User: What is the target, and where does the binder sit?

Advisor: The target is a subtilisin inhibitor domain-containing protein from Nocardiopsis, possibly just one domain of it. The binder, a helical miniprotein of 68 residues, is modelled against a face of beta strands and neighbouring loops. All structures and outcomes here are computed predictions, untested by experiment.

User: Here are the sequences.

Target: MSICKTFGAVAGAFVIAATMFTGTANAATLETVDADASATYWLAVVPGSLTDPDRPLDWSQATSVTLNCDPATGDHPNPKAACDLIEKSGSIASIEKGAICPKIYMPVTAFASGGEQYRETYPNKVCLNSDKGAVYQF

Starting binder: QRTREENALRAFAALMRSLEGEAGDPGFEEFVRRVVRQARRQAPARRIRRVAEGLSPRARELVEKALQ

Folding the sequences together gives this model.
């Protein structure tokens, strides 16, 4: 039953007719824009909210890292812990929620792209860190 | 085997493709400058510029300005 679980969104963009070739670069190999990013993540925490017009995203204050999970490398401060948590949970979105979320309104939005497209606004960074563990502790 | 440089270029490409539609915000230009600086620690400018050739015109412009 797992025959349709390919990199659908990425595989179809710039792969000419060879859609069955996962991660195939069709030009200058590893420098193509359509990076085969299944284990490569860009992660960011951006002050602000996706939905609150009084607290728009402030990209100038964003923090971000790269994370690669095969092997666990990148400029993330703890790549192994982050990768292990993602793999244990199946995805960033599925990571088991923590219990700590103070009632302080200083919203932040967590972003991921590459290996997973994920964005979620939290009421504050403590709520984010409690829910996502090592993944967004940077 | 992927190298540190190749991983940085893949992450940079994934980031820029994910966000290229957001390129109109002045705060975003500062963010791109920081992201390009981060990528330059791991990869030469020519390879970053090559990745940028595959982006929208505005996103490519921001990356090229950041590489100056």
């Amino acid at each position: 039953m797992s025959i349709c679980k390919t990199f659908g969104a990425v595989a179809g963009a710039f792969v000419i007719a060879a859609t069955m070739f996962t991660g195939t670069a069709n030009a200058a190999t590893l420098e193509t824009v359509d990076a085969d990013a299944s284990a490569t993540y860009w992660l960011a925490v951006v002050p602000g909210s996706l939905t609150d017009p009084d607290r728009p995203l402030d990209w100038s204050q964003a923090t971000s890292v790269t994370l690669n999970c095969d092997p666990a490398t990148g400029d993330h401060p703890n790549p192994k812990a982050a990768c292990d948590l993602i793999e244990k949970s199946g995805s960033i979105a599925s990571i088991e929620k923590g219990a700590i979320c103070p009632k302080i309104y200083m919203p932040v939005t967590a972003f991921a792209s590459g290996g997973e497209q994920y964005r979620e606004t939290y009421p504050n960074k403590v709520c984010l860190n409690s829910d996502k563990g090592a993944v967004y502790q940077f | 085997q992927r190298t540190r440089e190749e991983n940085a270029l893949r992450a940079f490409a994934a980031l820029m493709r994910s966000l290229e539609g957001e390129a109109g915000d002045p705060g975003f230009e500062e963010f791109v400058r920081r992201v390009v600086r981060q990528a330059r620690r791991q990869a030469p400018a020519r390879r970053i510029r090559r990745v940028a050739e595959g982006l929208s015109p505005r996103a490519r412009e921001l990356v090229e300005k950041a590489l100056q």

How do they meet?

Advisor: Binder Leu15 rests on target Trp42, while binder Leu19, Phe28 and Phe31 gather around target Trp59. Binder Arg34 and Gln38 hydrogen-bond to the target's Ala62 backbone and Asp75, respectively. Each design is compared with the parent sequence, the best one so far.

User: What does R2V/A14V/L19M/F31Y do?

Advisor: It is predicted to bind more weakly. Binder Leu19 and Phe31 both contact target Trp59 in the parent, and the variant has no reliable placement. No single substitution can be blamed.

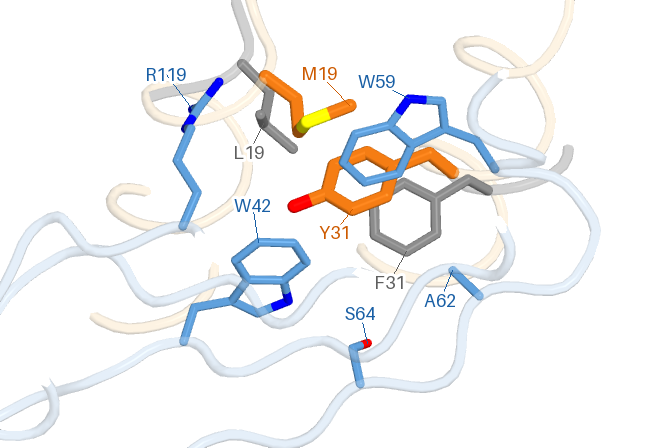
F31Y and L19M overlaid on the parent pose near target Trp59 and Ala62, with old side chains gray, new ones orange and target residues blue. The close-ups each come from a single predicted structure, whose polar contacts are dashed; the description keeps to bonds found in a majority of the models.

User: And F31I alone?

Advisor: Predicted binding is weaker, with no dependable pose. Branched isoleucine probably cannot cover target Trp59 and Ala62 as the flat ring does.

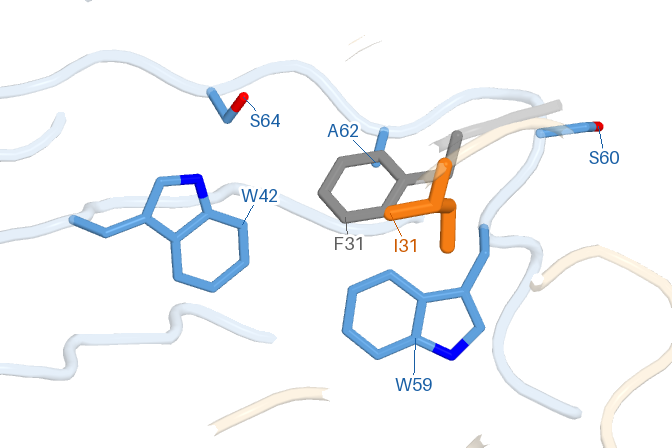
F31I overlaid on the parent pose beside target Trp59, Ala62 and Ser64.

User: What about N7I/R10Y/F31M/R50K?

Advisor: This design is also expected to bind more weakly, and its position is uncertain. It removes the binder's Phe31 ring again, but also alters light contacts at positions 7 and 10 and replaces Arg50, which meets target Glu31, so the causes are mixed.

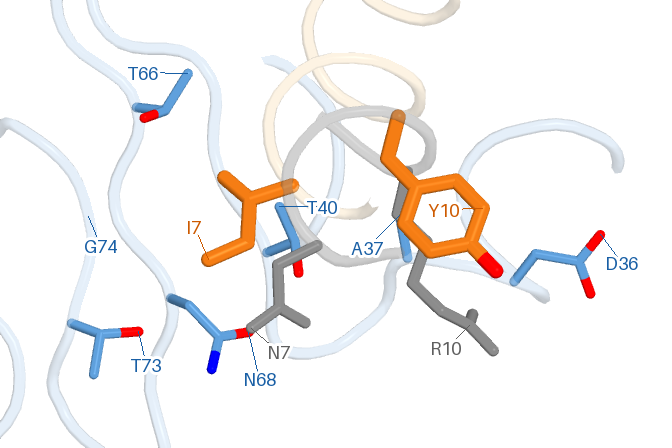
R10Y and N7I near target Asp36, Ala37 and Thr40.

User: How does L15F fare?

Advisor: It is predicted to bind more tightly and becomes the parent sequence. Leucine reaches only target Trp42, whereas phenylalanine also reaches Ala44 and Ser113. Binder Ala11 and Phe12 now meet target Thr40 and Trp42, and binder Ala14 gains a backbone hydrogen bond to target Ser113. The larger ring seems to seat the first helix across the strands.

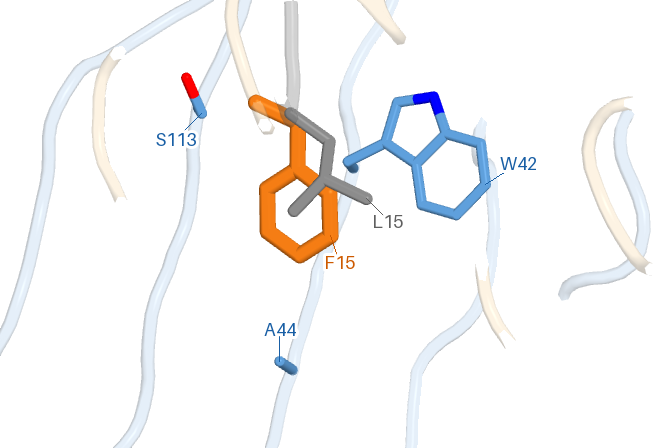
L15F among target Trp42, Ala44 and Ser113.

User: What happens with F15L/L19V?

Advisor: Much weaker binding is predicted, with no clear docking position. The design undoes the phenylalanine and shortens binder Leu19, which lies against target Trp59 and Phe111, plausibly loosening both hydrophobic patches at once.

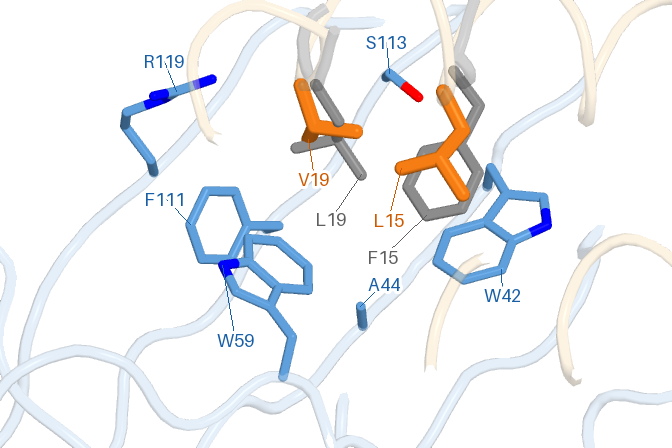
F15L and L19V with target Trp42, Trp59 and Phe111.

User: And A14I?

Advisor: This one is predicted to bind far more weakly. Binder Ala14 sits close enough to target Ser113 for a backbone hydrogen bond, so isoleucine may be too bulky, though there is no trustworthy pose to confirm a clash.

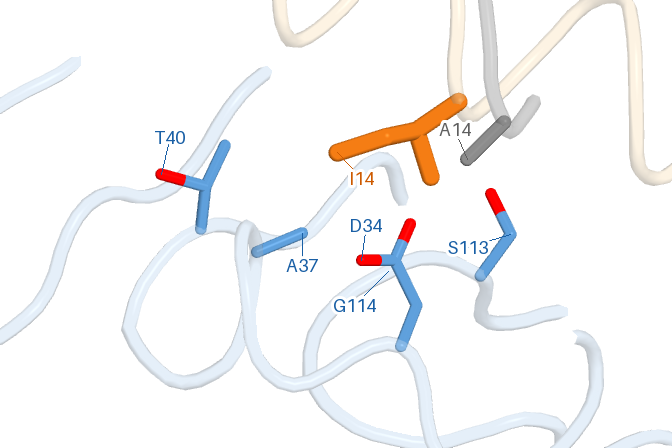
A14I near target Ser113 and Gly114.

User: What does F12I change?

Advisor: It weakens predicted binding. Binder Phe12 leans on target Trp42, while isoleucine finds no lasting partner. Binder Phe31 picks up that tryptophan, but contacts from binder Ala11, Ala14 and Glu22 are lost, suggesting that the ring helps position its helix.

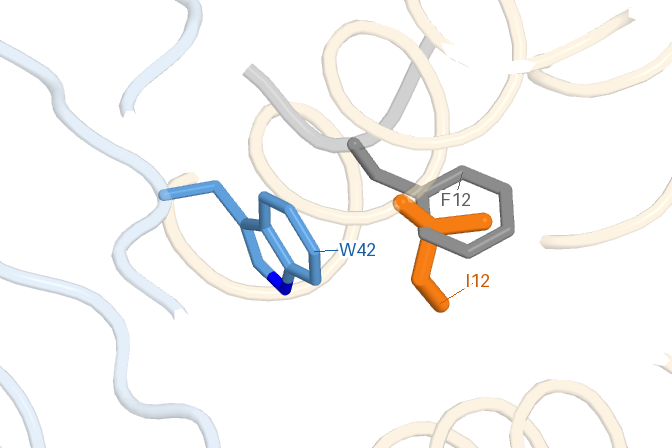
F12I beside target Trp42.

User: How about F12L/F28L?

Advisor: The pair is expected to bind more weakly and cannot be placed reliably. Rings touching target Trp42 and Trp59 both become leucines, which may offer the tryptophans too little surface.

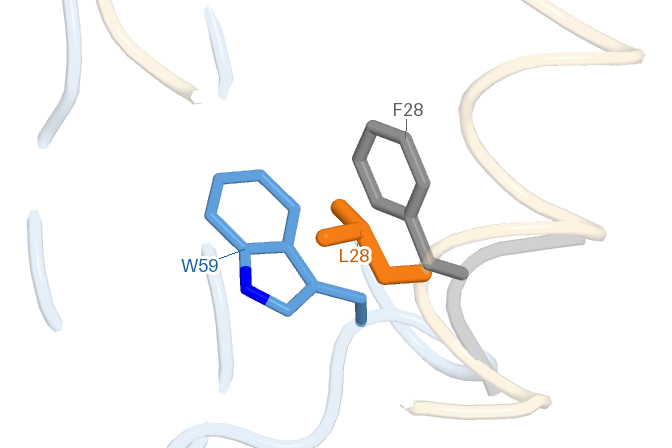
F28L beside target Trp59.

User: What comes of S18T?

Advisor: The prediction is weaker binding. Threonine keeps the backbone hydrogen bond to target Arg119 and adds bonds to target Ser113 and Gln117, but binder Ala14 and Gln42 lose theirs to target Ser113 and Thr66. New local bonds need not improve the whole interface.

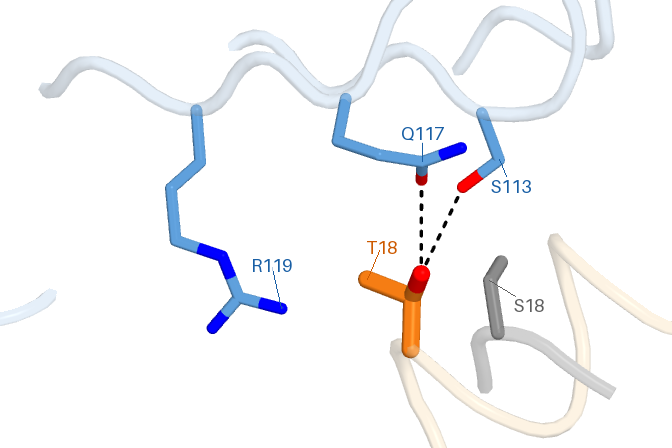
S18T with target Ser113, Gln117 and Arg119.

User: And V35P?

Advisor: Predicted binding falls sharply, and no convincing pose remains. Binder Val35 touches target Trp42 from within the second helix. Proline lacks the backbone hydrogen that a helix needs and probably distorts this one.

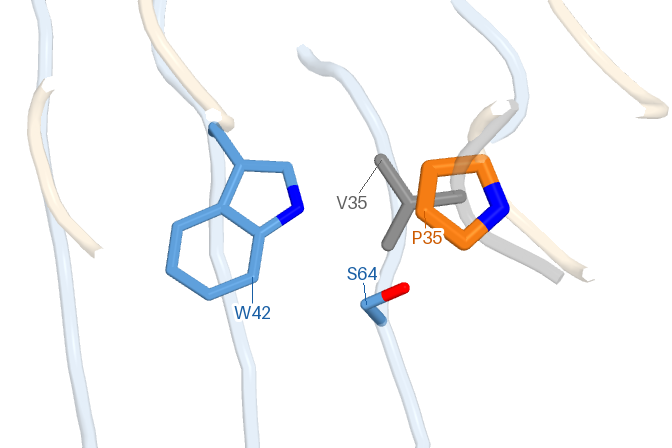
V35P near target Trp42 and Ser64.

User: What about E22G/Q38E?

Advisor: It is predicted to bind more weakly. Glycine gives up binder Glu22's hydrogen bond to target Trp59. Binder Gln38 hydrogen-bonds to target Ser64 and Asp75, whereas glutamate loses those bonds and brings a negative charge near the aspartate. Either substitution could be costly.

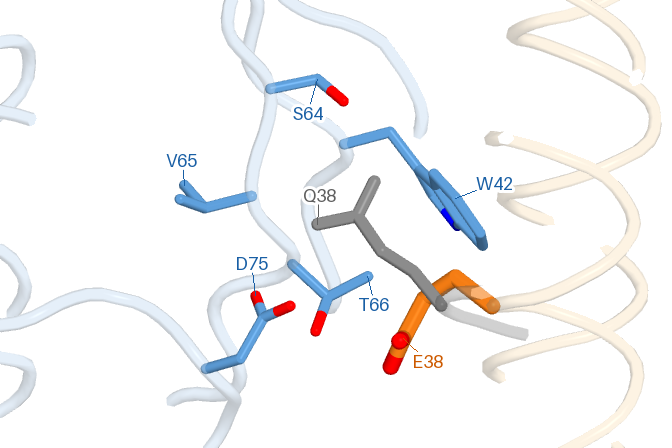
Q38E with target Trp42, Ser64, Thr66 and Asp75.

User: How does F28Y compare?

Advisor: Weaker binding is expected. Tyrosine only grazes target Trp59, and binder Glu22 loses its hydrogen bond to that residue. The added hydroxyl may be hard to accommodate in this hydrophobic cluster.

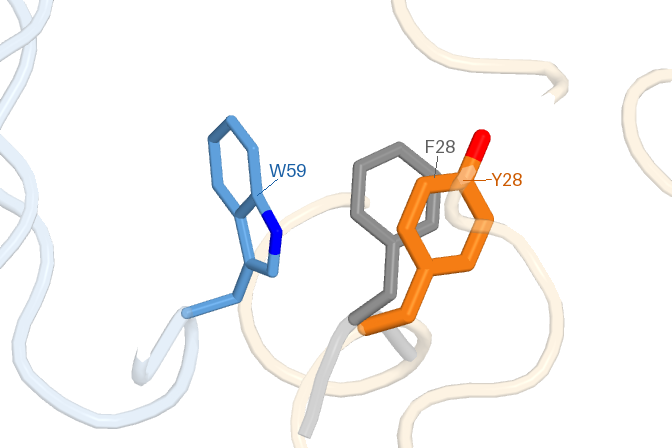
F28Y beside target Trp59.

User: What does N7R do?

Advisor: This design is predicted to bind more tightly, so Arg7 joins Phe15 in the parent sequence. Asparagine only brushes target Asp36, while the longer arginine lies against it, perhaps helped by the opposite charge. Target Ser113 also trades its bond with binder Ala14 for one with binder Ser18, so the Ala14 bond appears dispensable.

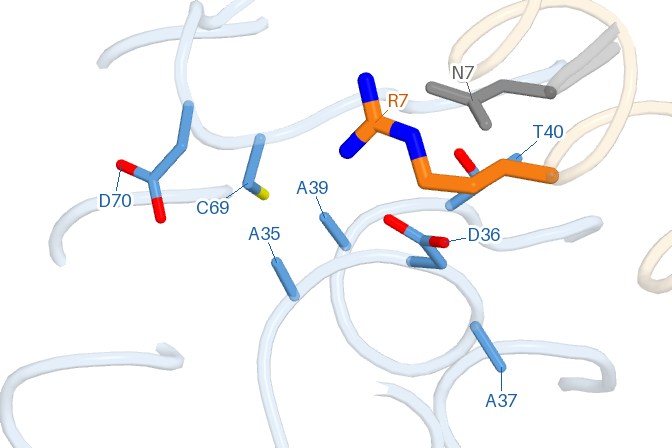
N7R near target Asp36, Thr40 and Asp70.

User: And F31I on this parent?

Advisor: It is predicted to bind much more weakly, again without a settled pose. The ring here spans target Trp59, Ala62 and Ser64, and the improved first helix apparently cannot make up for its loss.

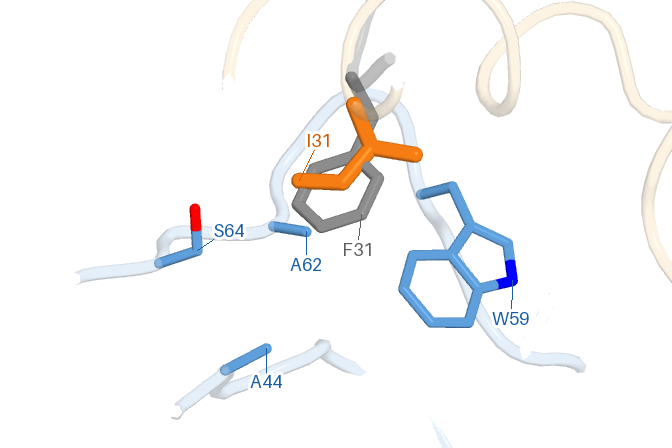
F31I overlaid on the parent pose by target Trp59, Ala62 and Ser64.

User: What about R2P/A8L?

Advisor: Much tighter binding is predicted, and both substitutions are kept. Binder Ala8 hardly reaches the target, but leucine fits against target Trp42 and Thr66. Binder position 2 has no stable contact before or after, so the added hydrophobic surface is the likelier cause, although neither substitution is tried alone.

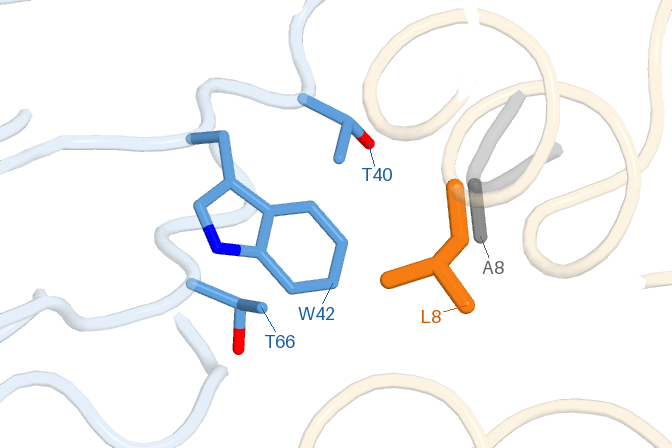
A8L with target Thr40, Trp42 and Thr66.

User: How does R7N/L8A/F15L/R34K fare?

Advisor: It is expected to bind far more weakly, with no credible placement. It reverses three retained substitutions, two of them touching target Trp42, and replaces binder Arg34, which bonds to the backbone of target Ala62. The lysine's own effect cannot be separated out.

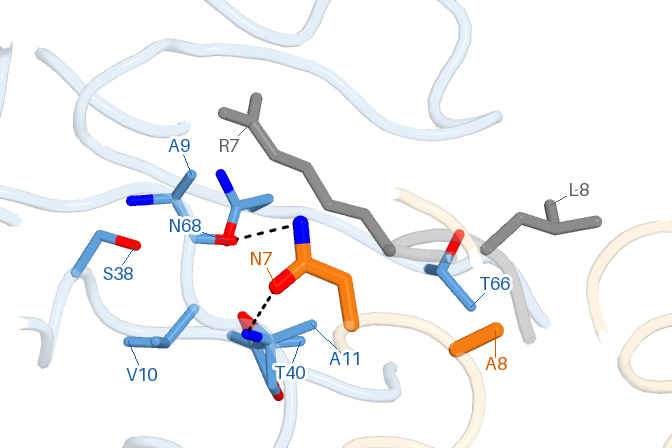
R7N and L8A near target Ser38, Thr40, Thr66 and Asn68.

User: And F31D?

Advisor: Modelled binding is far weaker, and the pose is unresolved. Aspartate is short and charged, presumably a poor replacement for a ring covering target Trp59, Ala62 and Ser64.

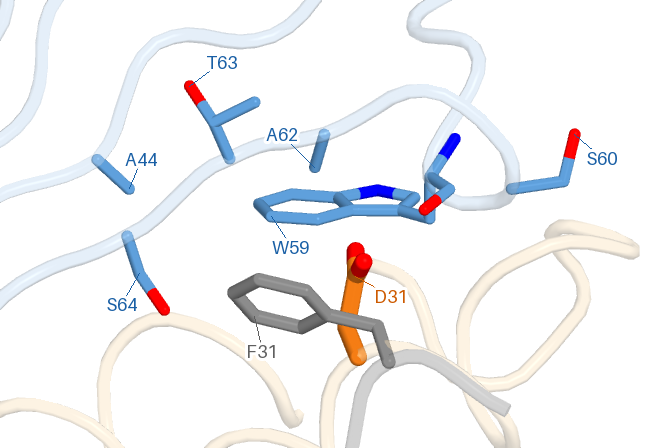
F31D overlaid on the parent pose near target Trp59, Ala62 and Ser64.

User: What happens with R4E/G27A/Q42R/S56A?

Advisor: It is predicted to bind more tightly, and all four are carried forward. Binder Glu4 hydrogen-bonds to target Asn68, which the old arginine only skims, and binder Arg7 now bonds there too. Binder Ala27 fits more closely than glycine against target Trp59 and Ser60. At binder position 42, arginine exchanges glutamine's bond to target Thr66 for contact with Gly74 and a salt bridge to Asp75. Binder Ala56 has no steady partner. The individual contributions remain unknown.

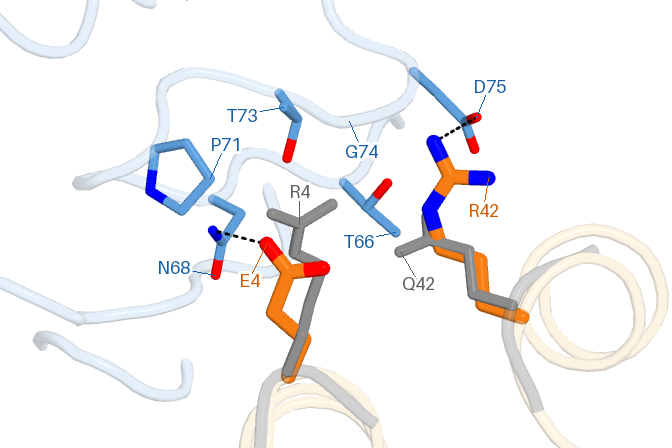
R4E and Q42R with target Thr66, Asn68, Gly74 and Asp75.

User: Which design is best overall?

Advisor: That one, carrying R2P/R4E/N7R/A8L/L15F/G27A/Q42R/S56A. It is predicted to bind much more tightly than the starting binder, with a confidently modelled interface.

Final binder: QPTEEERLLRAFAAFMRSLEGEAGDPAFEEFVRRVVRQARRRAPARRIRRVAEGLAPRARELVEKALQ

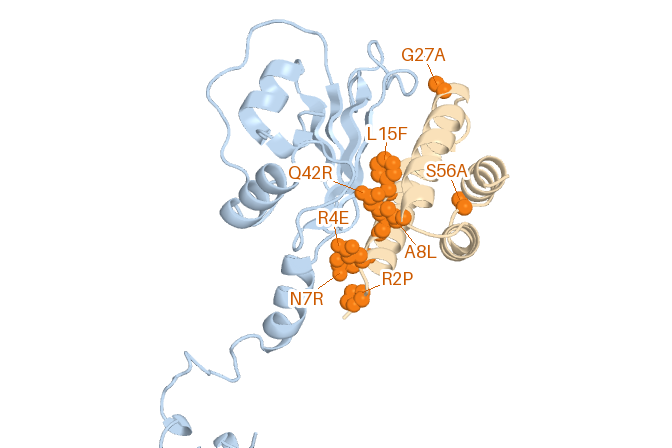
The final complex, with the target pale blue, the binder pale orange and side chains that differ from the start as orange spheres.

User: So what does this target want from a binder?

Advisor: The predictions favor hydrophobic cover for two target tryptophans. Trp42 takes binder Phe12 and Phe15, supported by Leu8 and Val35. Trp59 takes binder Phe28 and Phe31, with Leu19, Ala27 and a hydrogen bond from Glu22. Single substitutions support phenylalanine at all four aromatic positions over the alternatives tried.

Around that core, the predictions favor polar partners: binder Glu4 and Arg7 for target Asn68, binder Arg34 and Gln38 for the target backbone at Ala62 and Ser64, and binder Arg41 and Arg42 for target Asp75.

In the binder, they argue against losing the rings, adding a hydroxyl at position 28, using branched side chains at 14 or 18, and putting proline at 35. Less certainly, they also disfavor a negative charge beside target Asp75.